Designing a nanobody against a DUF2442 domain-containing protein

Target, a DUF2442 domain-containing protein from Alphaproteobacteria (possibly one domain of it): MSISAESVRFDQDQMWVSLSDGRVLGVPLAWFPRLMGASQAEREAVEISAFGLHWEGLDEDVSVAGLLSGRGDAGGIGGEAA

Starting nanobody: QVQLQESGGGLVQAGGSLRVSCAASGRTLSDYPSAWFRQAPGKEREFLAAMWPSGKEYYGDSVRGRFTISRDYAKNSVDLQLDGLRPEDTAVYYCAALQIIEDEDAISFFDYWGQGTQVTVSS

Modelled complex:
Amino acid sequence: MSISAESVRFDQDQMWVSLSDGRVLGVPLAWFPRLMGASQAEREAVEISAFGLHWEGLDEDVSVAGLLSGRGDAGGIGGEAA
Amino acid sequence: QVQLQESGGGLVQAGGSLRVSCAASGRTLSDYPSAWFRQAPGKEREFLAAMWPSGKEYYGDSVRGRFTISRDYAKNSVDLQLDGLRPEDTAVYYCAALQIIEDEDAISFFDYWGQGTQVTVSS
């Protein structure tokens, strides 16, 4: 029913999220400046849950469901994440 | 495909304000994640602010509290209000939007960019 994230990987310009339905979601890092500016270790310190992706050390959240709808809230992106 | 056109740039004195707008044609811009970036000569492109279809706003750390992103549904635009401008805010300001492209194996976001509008802040 719901598609969820299983893992994440990063290259220079993209975050790649492996999804529960076997597909891979590619997201441009430029839109996530806290992730763009983070070290590899900081990026890899992600909590993956049914609610999405959470980086406690960066105070960053990404909603996988939000990204997949193309219309939803991606969570706390940019500099506004609490 | 969405086409984006920025407007509202110009010359302003330090401490002043300016409003830049990003209009879209062919698509309802509020259905897409939209963002503003800027690029000064010799520098990398910098994220400023984004607005997601839910209405949630995100700001870069350097501009938080000074810039405000908003929508104008009647004009089909996403706007950025620039307050407290400083000479270091001088740049070309770019609008961008994301669209999802899906196939059987992957989901990719494709970003569309406008041509930019020049903002120049004099001391």

The site spans the target's strand from Gly22 to Pro28, a mostly helical patch from Ala30 to Arg34, and a helix and loop from Leu67 to Gly76. The binder's CDR3 runs along the strand, CDR1 and the framework meet the helical patch, and CDR2 reaches the loop. Numbering is sequential along each chain and follows no antibody scheme.

Every structure and outcome here is a computed prediction, with no affinity measured. Each candidate is compared with the parent, the best design so far, from which it is made.

1. What do I100K and D105N do in CDR3? The candidate scores above the parent, and both mutations are kept. The binder's Ile100 rests against target Gly70, whereas the longer Lys100 donates a hydrogen bond to the backbone of target Leu68. Binder position 105 keeps its backbone bond to target Val24, and binder Leu98 gains contact with target Pro28. Lysine plausibly suits the exposed backbone at this helix end, though its effect is not isolated.

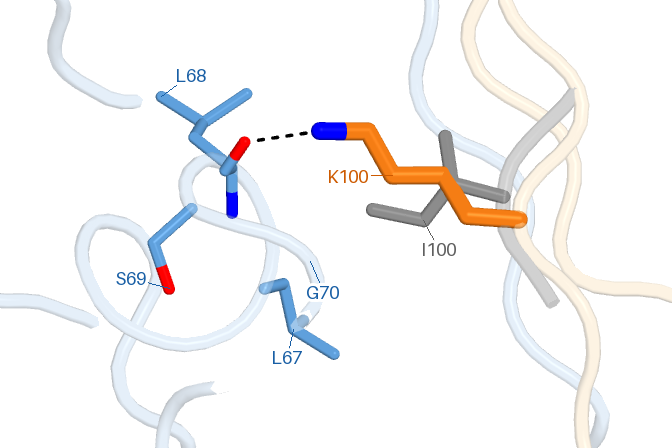
I100K, with the old side chain in gray, the new one in orange and target Leu67 to Gly70 in blue. In every panel, a dashed line is a polar contact in that particular model; the text follows the consensus of the predictions, so the two can differ.

2. How does CDR3 respond to A96F and E104Y? This candidate is expected to be a far weaker binder. In the parent, Ala96 only grazes target Trp31, as Glu104 does target Arg23. The mutant cannot be placed reliably, so its contacts are unknown. A phenyl ring may need more room than position 96 offers beside the tryptophan.

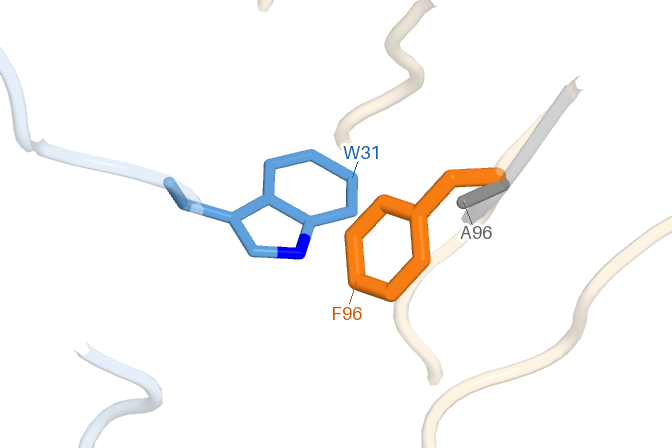
A96F, laid onto the parent's pose, beside target Trp31.

3. What follows from S54I in CDR2 and L98I in CDR3? The pair scores far below the parent. The binder's Leu98 lies against target Pro28 and Trp31, while its Ser54 brushes target Arg71 and Asp73. No dependable complex emerges afterward. Isoleucine branches closer to the backbone than leucine and may fit those rings poorly, and at position 54 it brings a nonpolar group toward charged neighbors.

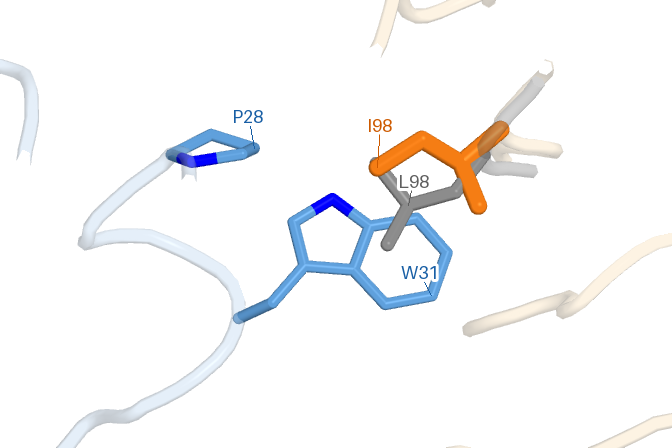
L98I with target Pro28 and Trp31.

4. What about D31H in CDR1, with L98V and D111Y in CDR3? A much weaker binder is expected. The parent's Asp31 forms a salt bridge with target Arg71, and its Leu98 and Asp111 both contact target Pro28 and Trp31. The new arrangement is uncertain, but histidine removes the negative charge, valine shortens the reach and tyrosine adds bulk. Any of these could contribute.

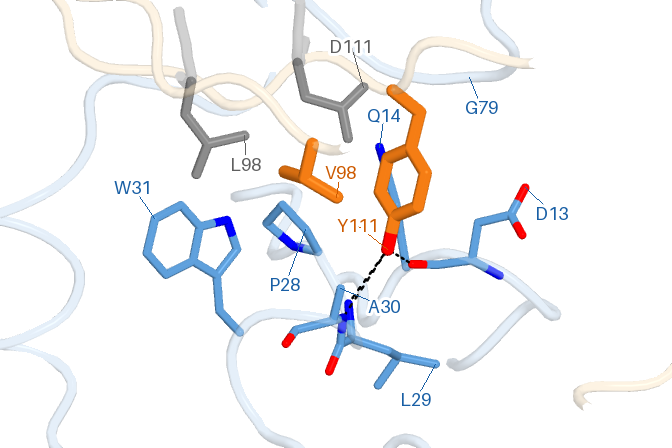
D111Y and L98V near target Pro28, Ala30 and Trp31.

5. How do W52H in CDR2 and A97I in CDR3 fare? They score below the parent. The binder's Trp52 covers target Phe32, Asp73 and Ala74; the smaller His52 instead hydrogen-bonds to the backbone of target Arg71 and Gly72. Binder position 97 only skims target Trp31 either way. Binder Ala50 gains contact with target Ile77, but binder Asp61 loses its salt bridge to target Arg34. The new bonds apparently do not repay these losses.

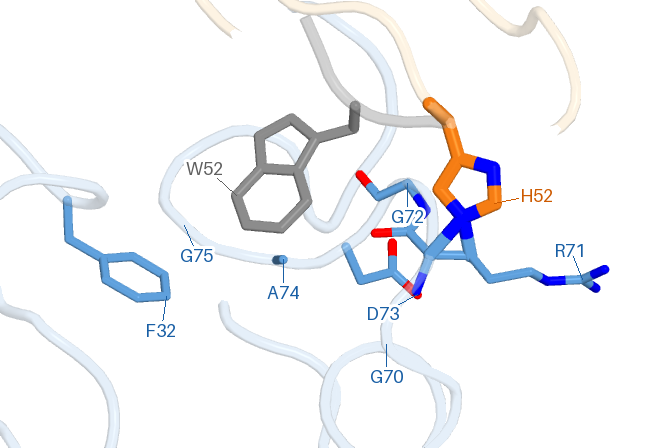
W52H with target Phe32 and Gly70 to Gly75.

6. What happens with E57T in CDR2 and A106Y in CDR3? The candidate scores far above the parent and replaces it. The binder's Ala106 hardly reaches target Arg23 and Val24, but Tyr106 lies against target Trp16 and Val24. Binder position 57 goes from no lasting contact to a light touch on target Ala81. An aromatic ring covering nonpolar strand surface is the likelier explanation, although the mutations are not tested separately.

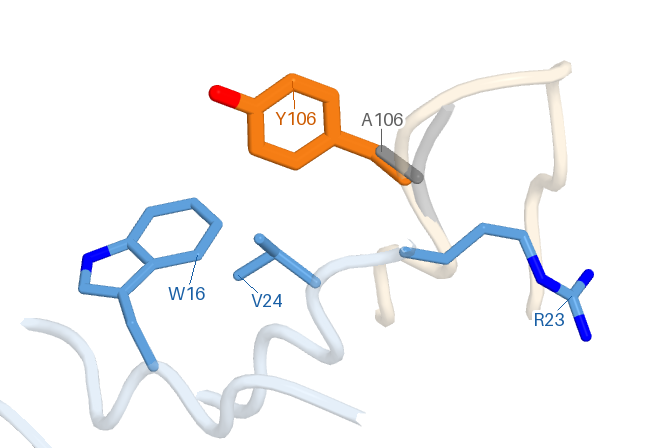
A106Y with target Trp16, Arg23 and Val24.

7. Where do Y58N in CDR2 and L98V in CDR3 lead? The result is expected to be a far weaker binder. The parent's Tyr58 spreads across target Gly75 and Gly79 to Ala81, and its Leu98 meets target Pro28 and Trp31. Both replacements are smaller, and the complex becomes too uncertain to read. L98V also appears in candidate 4, which strengthens the suspicion that leucine's shape matters.

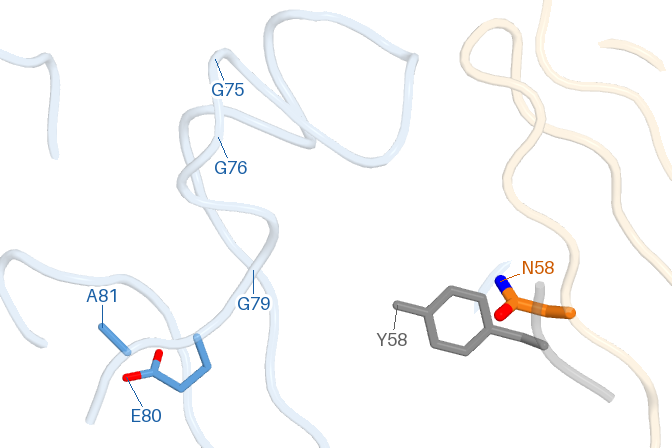
Y58N near target Gly75, Gly76 and Gly79 to Ala81.

8. What comes of Y58M in CDR2, with Y106L and I107M in CDR3? Together they score far below the parent. Before mutation, binder Tyr58 lies along the target's tail and binder Tyr106 covers target Trp16 and Val24. Binder Ile107 contacts target Arg23 and Leu25 while its backbone pairs with target Val24 and Gly26. No reliable placement follows. Losing two rings and a strand-favoring isoleucine may loosen several contacts at once.

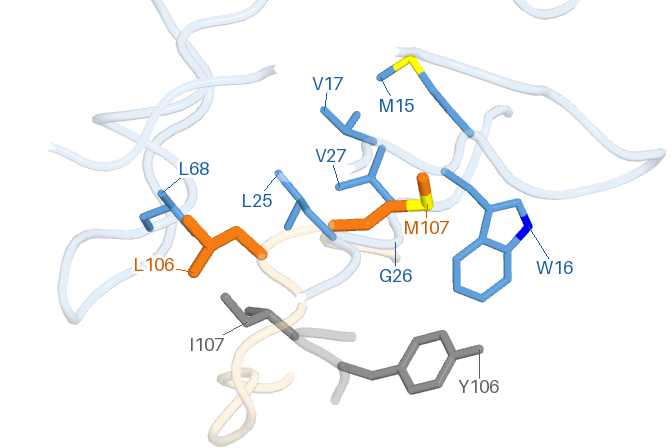
I107M and Y106L, laid onto the parent's pose, near target Trp16 and Leu25 to Val27.

9. How do Y58T in CDR2 and F109M in CDR3 compare? The candidate scores about level with the parent, which stays. Binder Thr58 gives up the tyrosine's contacts with the target's tail. Binder Met109 keeps the backbone bond to target Gly26 and contact with Leu67, but loses the ring's contacts with target Leu25, Val27 and Gly72. Binder Asp111 gains a hydrogen bond to target Trp31, while binder Pro53 leaves target Arg71. Neither ring seems essential, though the changes could offset one another.

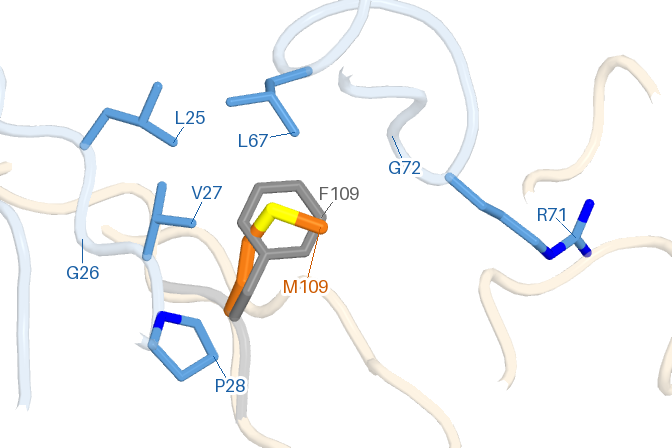
F109M with target Leu25 to Pro28, Leu67 and Gly72.

10. What is the effect of A35Y in CDR1 and P53A in CDR2? Binding is expected to be far weaker. The binder's small Ala35 sits directly against target Trp31, and its Pro53 touches target Arg71. The mutant's position is unresolved. Tyrosine may crowd out the tryptophan, while losing proline may relax the shape of CDR2.

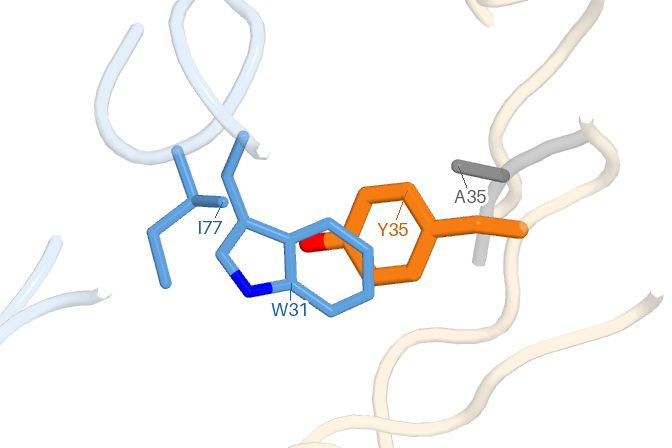
A35Y with target Trp31 and Ile77.

11. What do L29F in CDR1 and S108I in CDR3 bring? The candidate scores much the same as the parent and is not kept. Binder position 29 has no lasting target contact either way. Binder Ser108 grazes target Trp16 and Gly26, whereas Ile108 settles against Trp16, but binder Tyr106 loses its own contact with that ring, so the two may simply trade roles. New contacts from binder Phe47 to target Gly78, and from binder Tyr59 and Arg64 to target Glu80, bring no evident net gain.

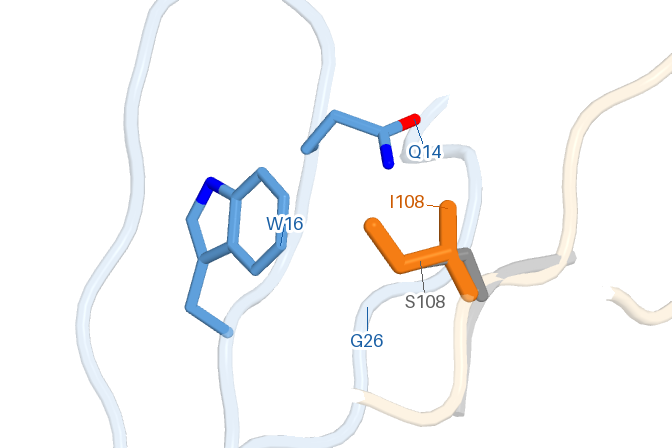
S108I with target Gln14, Trp16 and Gly26.

12. How does CDR3 take L98P and D111E? This pair scores far below the parent. Beforehand, binder Leu98 presses on target Pro28 and Trp31, which binder Asp111 only brushes. The new contacts cannot be trusted, but proline both removes leucine's reach and constrains the backbone. Isoleucine, valine and proline at position 98 all accompany large losses, although always alongside other mutations.

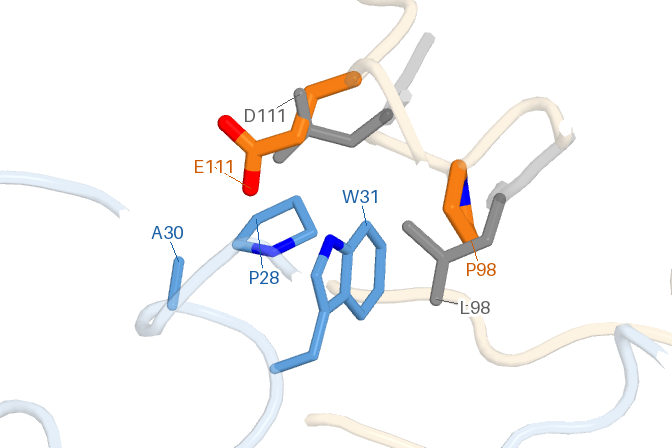
D111E and L98P near target Pro28, Ala30 and Trp31.

13. What happens when CDR3 receives I101R, S108I and F110K? The candidate is expected to be a stronger binder and becomes the parent. Binder Ile108 again turns serine's light touch into packing against target Trp16. Binder positions 101 and 110 have no persistent target contact before or after. Since S108I gives no net gain in candidate 11, the contacts do not fully explain this result. Swapping two nonpolar side chains for positively charged ones may help indirectly.

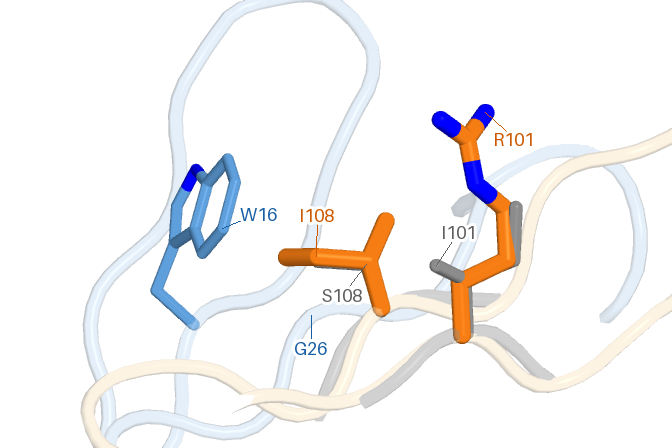
S108I and I101R, shown with target Trp16 and Gly26.

14. What about Y58F in CDR2 with I107P in CDR3? The candidate scores far below the parent. Binder Tyr58 now only skims target Gly76, whereas binder Ile107 still contacts target Arg23 and Leu25 and bonds to the backbone of Val24 and Gly26. No clear binding geometry results. Proline is the stronger suspect, because it lacks the backbone NH that this strand pairing uses.

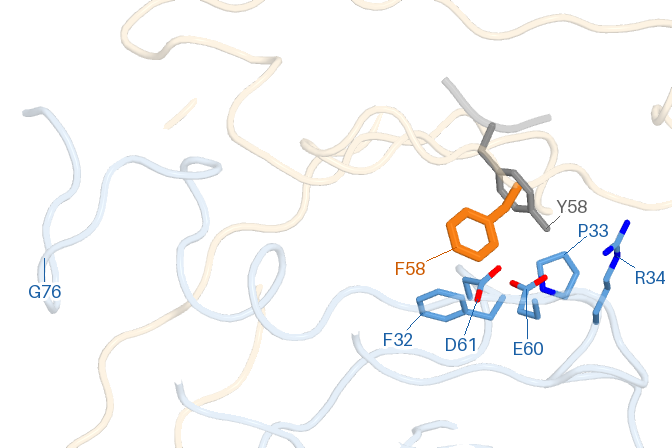
Y58F with target Phe32 to Arg34 and Gly76.

15. How do A50E in CDR2 and A96V in CDR3 turn out? They are expected to make a much weaker binder. The parent's Ala50 lies against target Trp31, and its Ala96 lightly touches the same residue. The mutant has no trustworthy placement. Glutamate may force a charge into a nonpolar pocket, and valine, like phenylalanine earlier, may be too bulky at position 96.

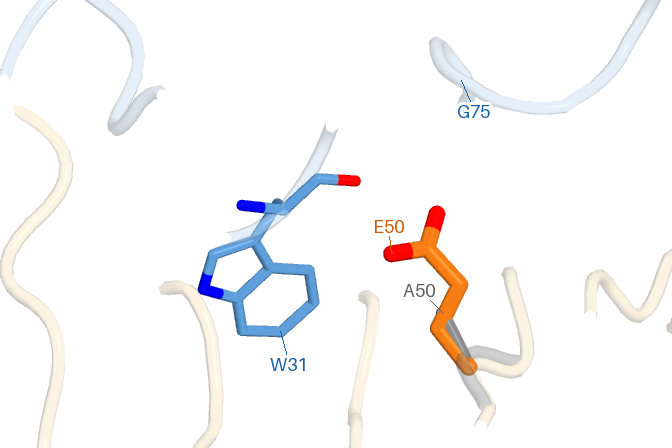
A50E, laid onto the parent's pose, near target Trp31 and Gly75.

16. What results from P33D in CDR1, W52K in CDR2 and Y106E in CDR3? The trio scores far below the parent. Binder Asp33 still contacts target Trp31, but binder Phe37, Phe47 and Ala50 all lose it. Binder Lys52 abandons target Phe32, Asp73 and Ala74 and merely brushes Gly76 and Ile77, while binder Glu106 retains little of the tyrosine's contact with target Val24. Binder Asp111 does gain contact with target Pro28. Charged side chains appear to be poor substitutes for this set of rings.

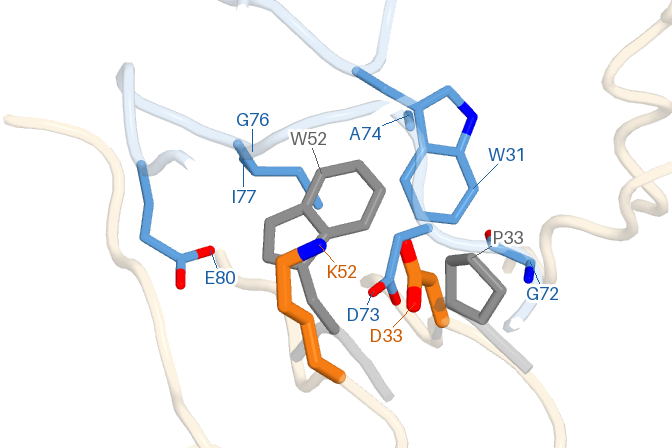
W52K and P33D near target Trp31, Asp73, Gly76 and Ile77.

17. What do D31Q and A35W in CDR1 do alongside Y58L in CDR2? A far weaker binder is expected. The parent's Asp31 contacts target Arg71, its Ala35 meets target Trp31, and its Tyr58 grazes target Gly76. The new interface cannot be modelled with confidence. As with A35Y, a large ring at position 35 may take the space that the target's tryptophan needs.

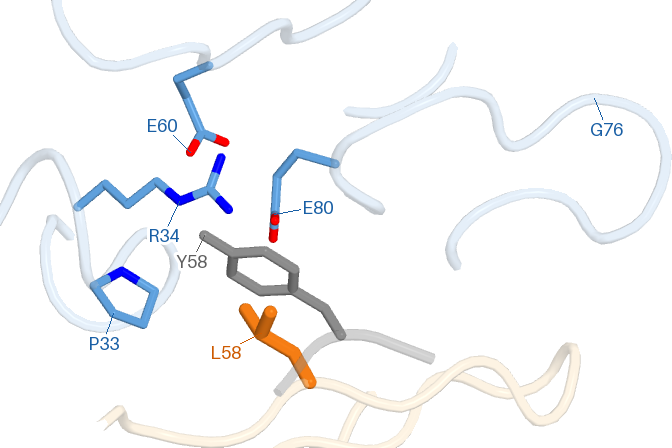
Y58L with target Pro33, Arg34, Gly76 and Glu80.

The best design overall is candidate 13, which carries E57T, I100K, I101R, D105N, A106Y, S108I and F110K. It scores far above the starting nanobody, and its interface is predicted with confidence.

Final sequence: QVQLQESGGGLVQAGGSLRVSCAASGRTLSDYPSAWFRQAPGKEREFLAAMWPSGKTYYGDSVRGRFTISRDYAKNSVDLQLDGLRPEDTAVYYCAALQKREDENYIIFKDYWGQGTQVTVSS

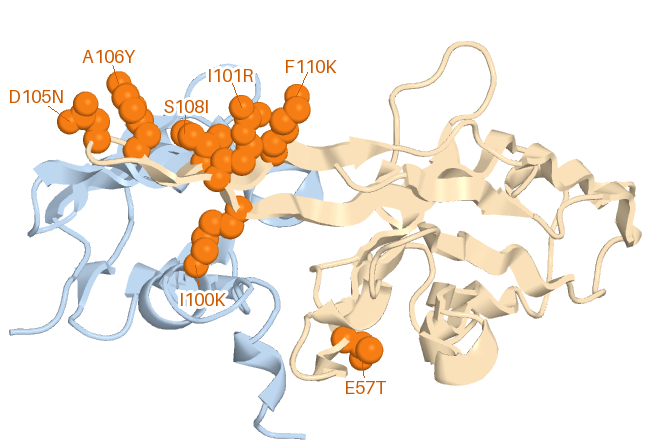
The final complex, with the target in pale blue, the binder in pale orange and side chains that differ from the start as orange spheres.

The predictions favor a nonpolar pocket around target Trp31, built from the binder's Pro33, Ala35, Phe37, Phe47, Ala50 and Leu98. They also favor a CDR3 whose backbone at positions 105, 107 and 109 pairs with target Val24 and Gly26. Along that stretch, the binder's aromatic Tyr106 and branched Ile107 and Ile108 cover target Val24, Leu25 and Trp16, while position 109 appears to accept phenylalanine or methionine.

Around this core, the favored design places its broad Trp52 against target Phe32, Asp73 and Ala74, and its Lys100 donates hydrogen bonds to the backbone of target Leu68 and Gly70. Its acidic Asp61 and Glu102 pair with target Arg34 and Arg23, respectively.

Because every candidate combines mutations, advice on single positions remains an inference. On the binder, the predictions argue against enlarging Ala35 or Ala96, replacing Leu98, putting charge at positions 33 or 50, placing proline at 107, and giving up the large rings of Trp52 and Tyr106.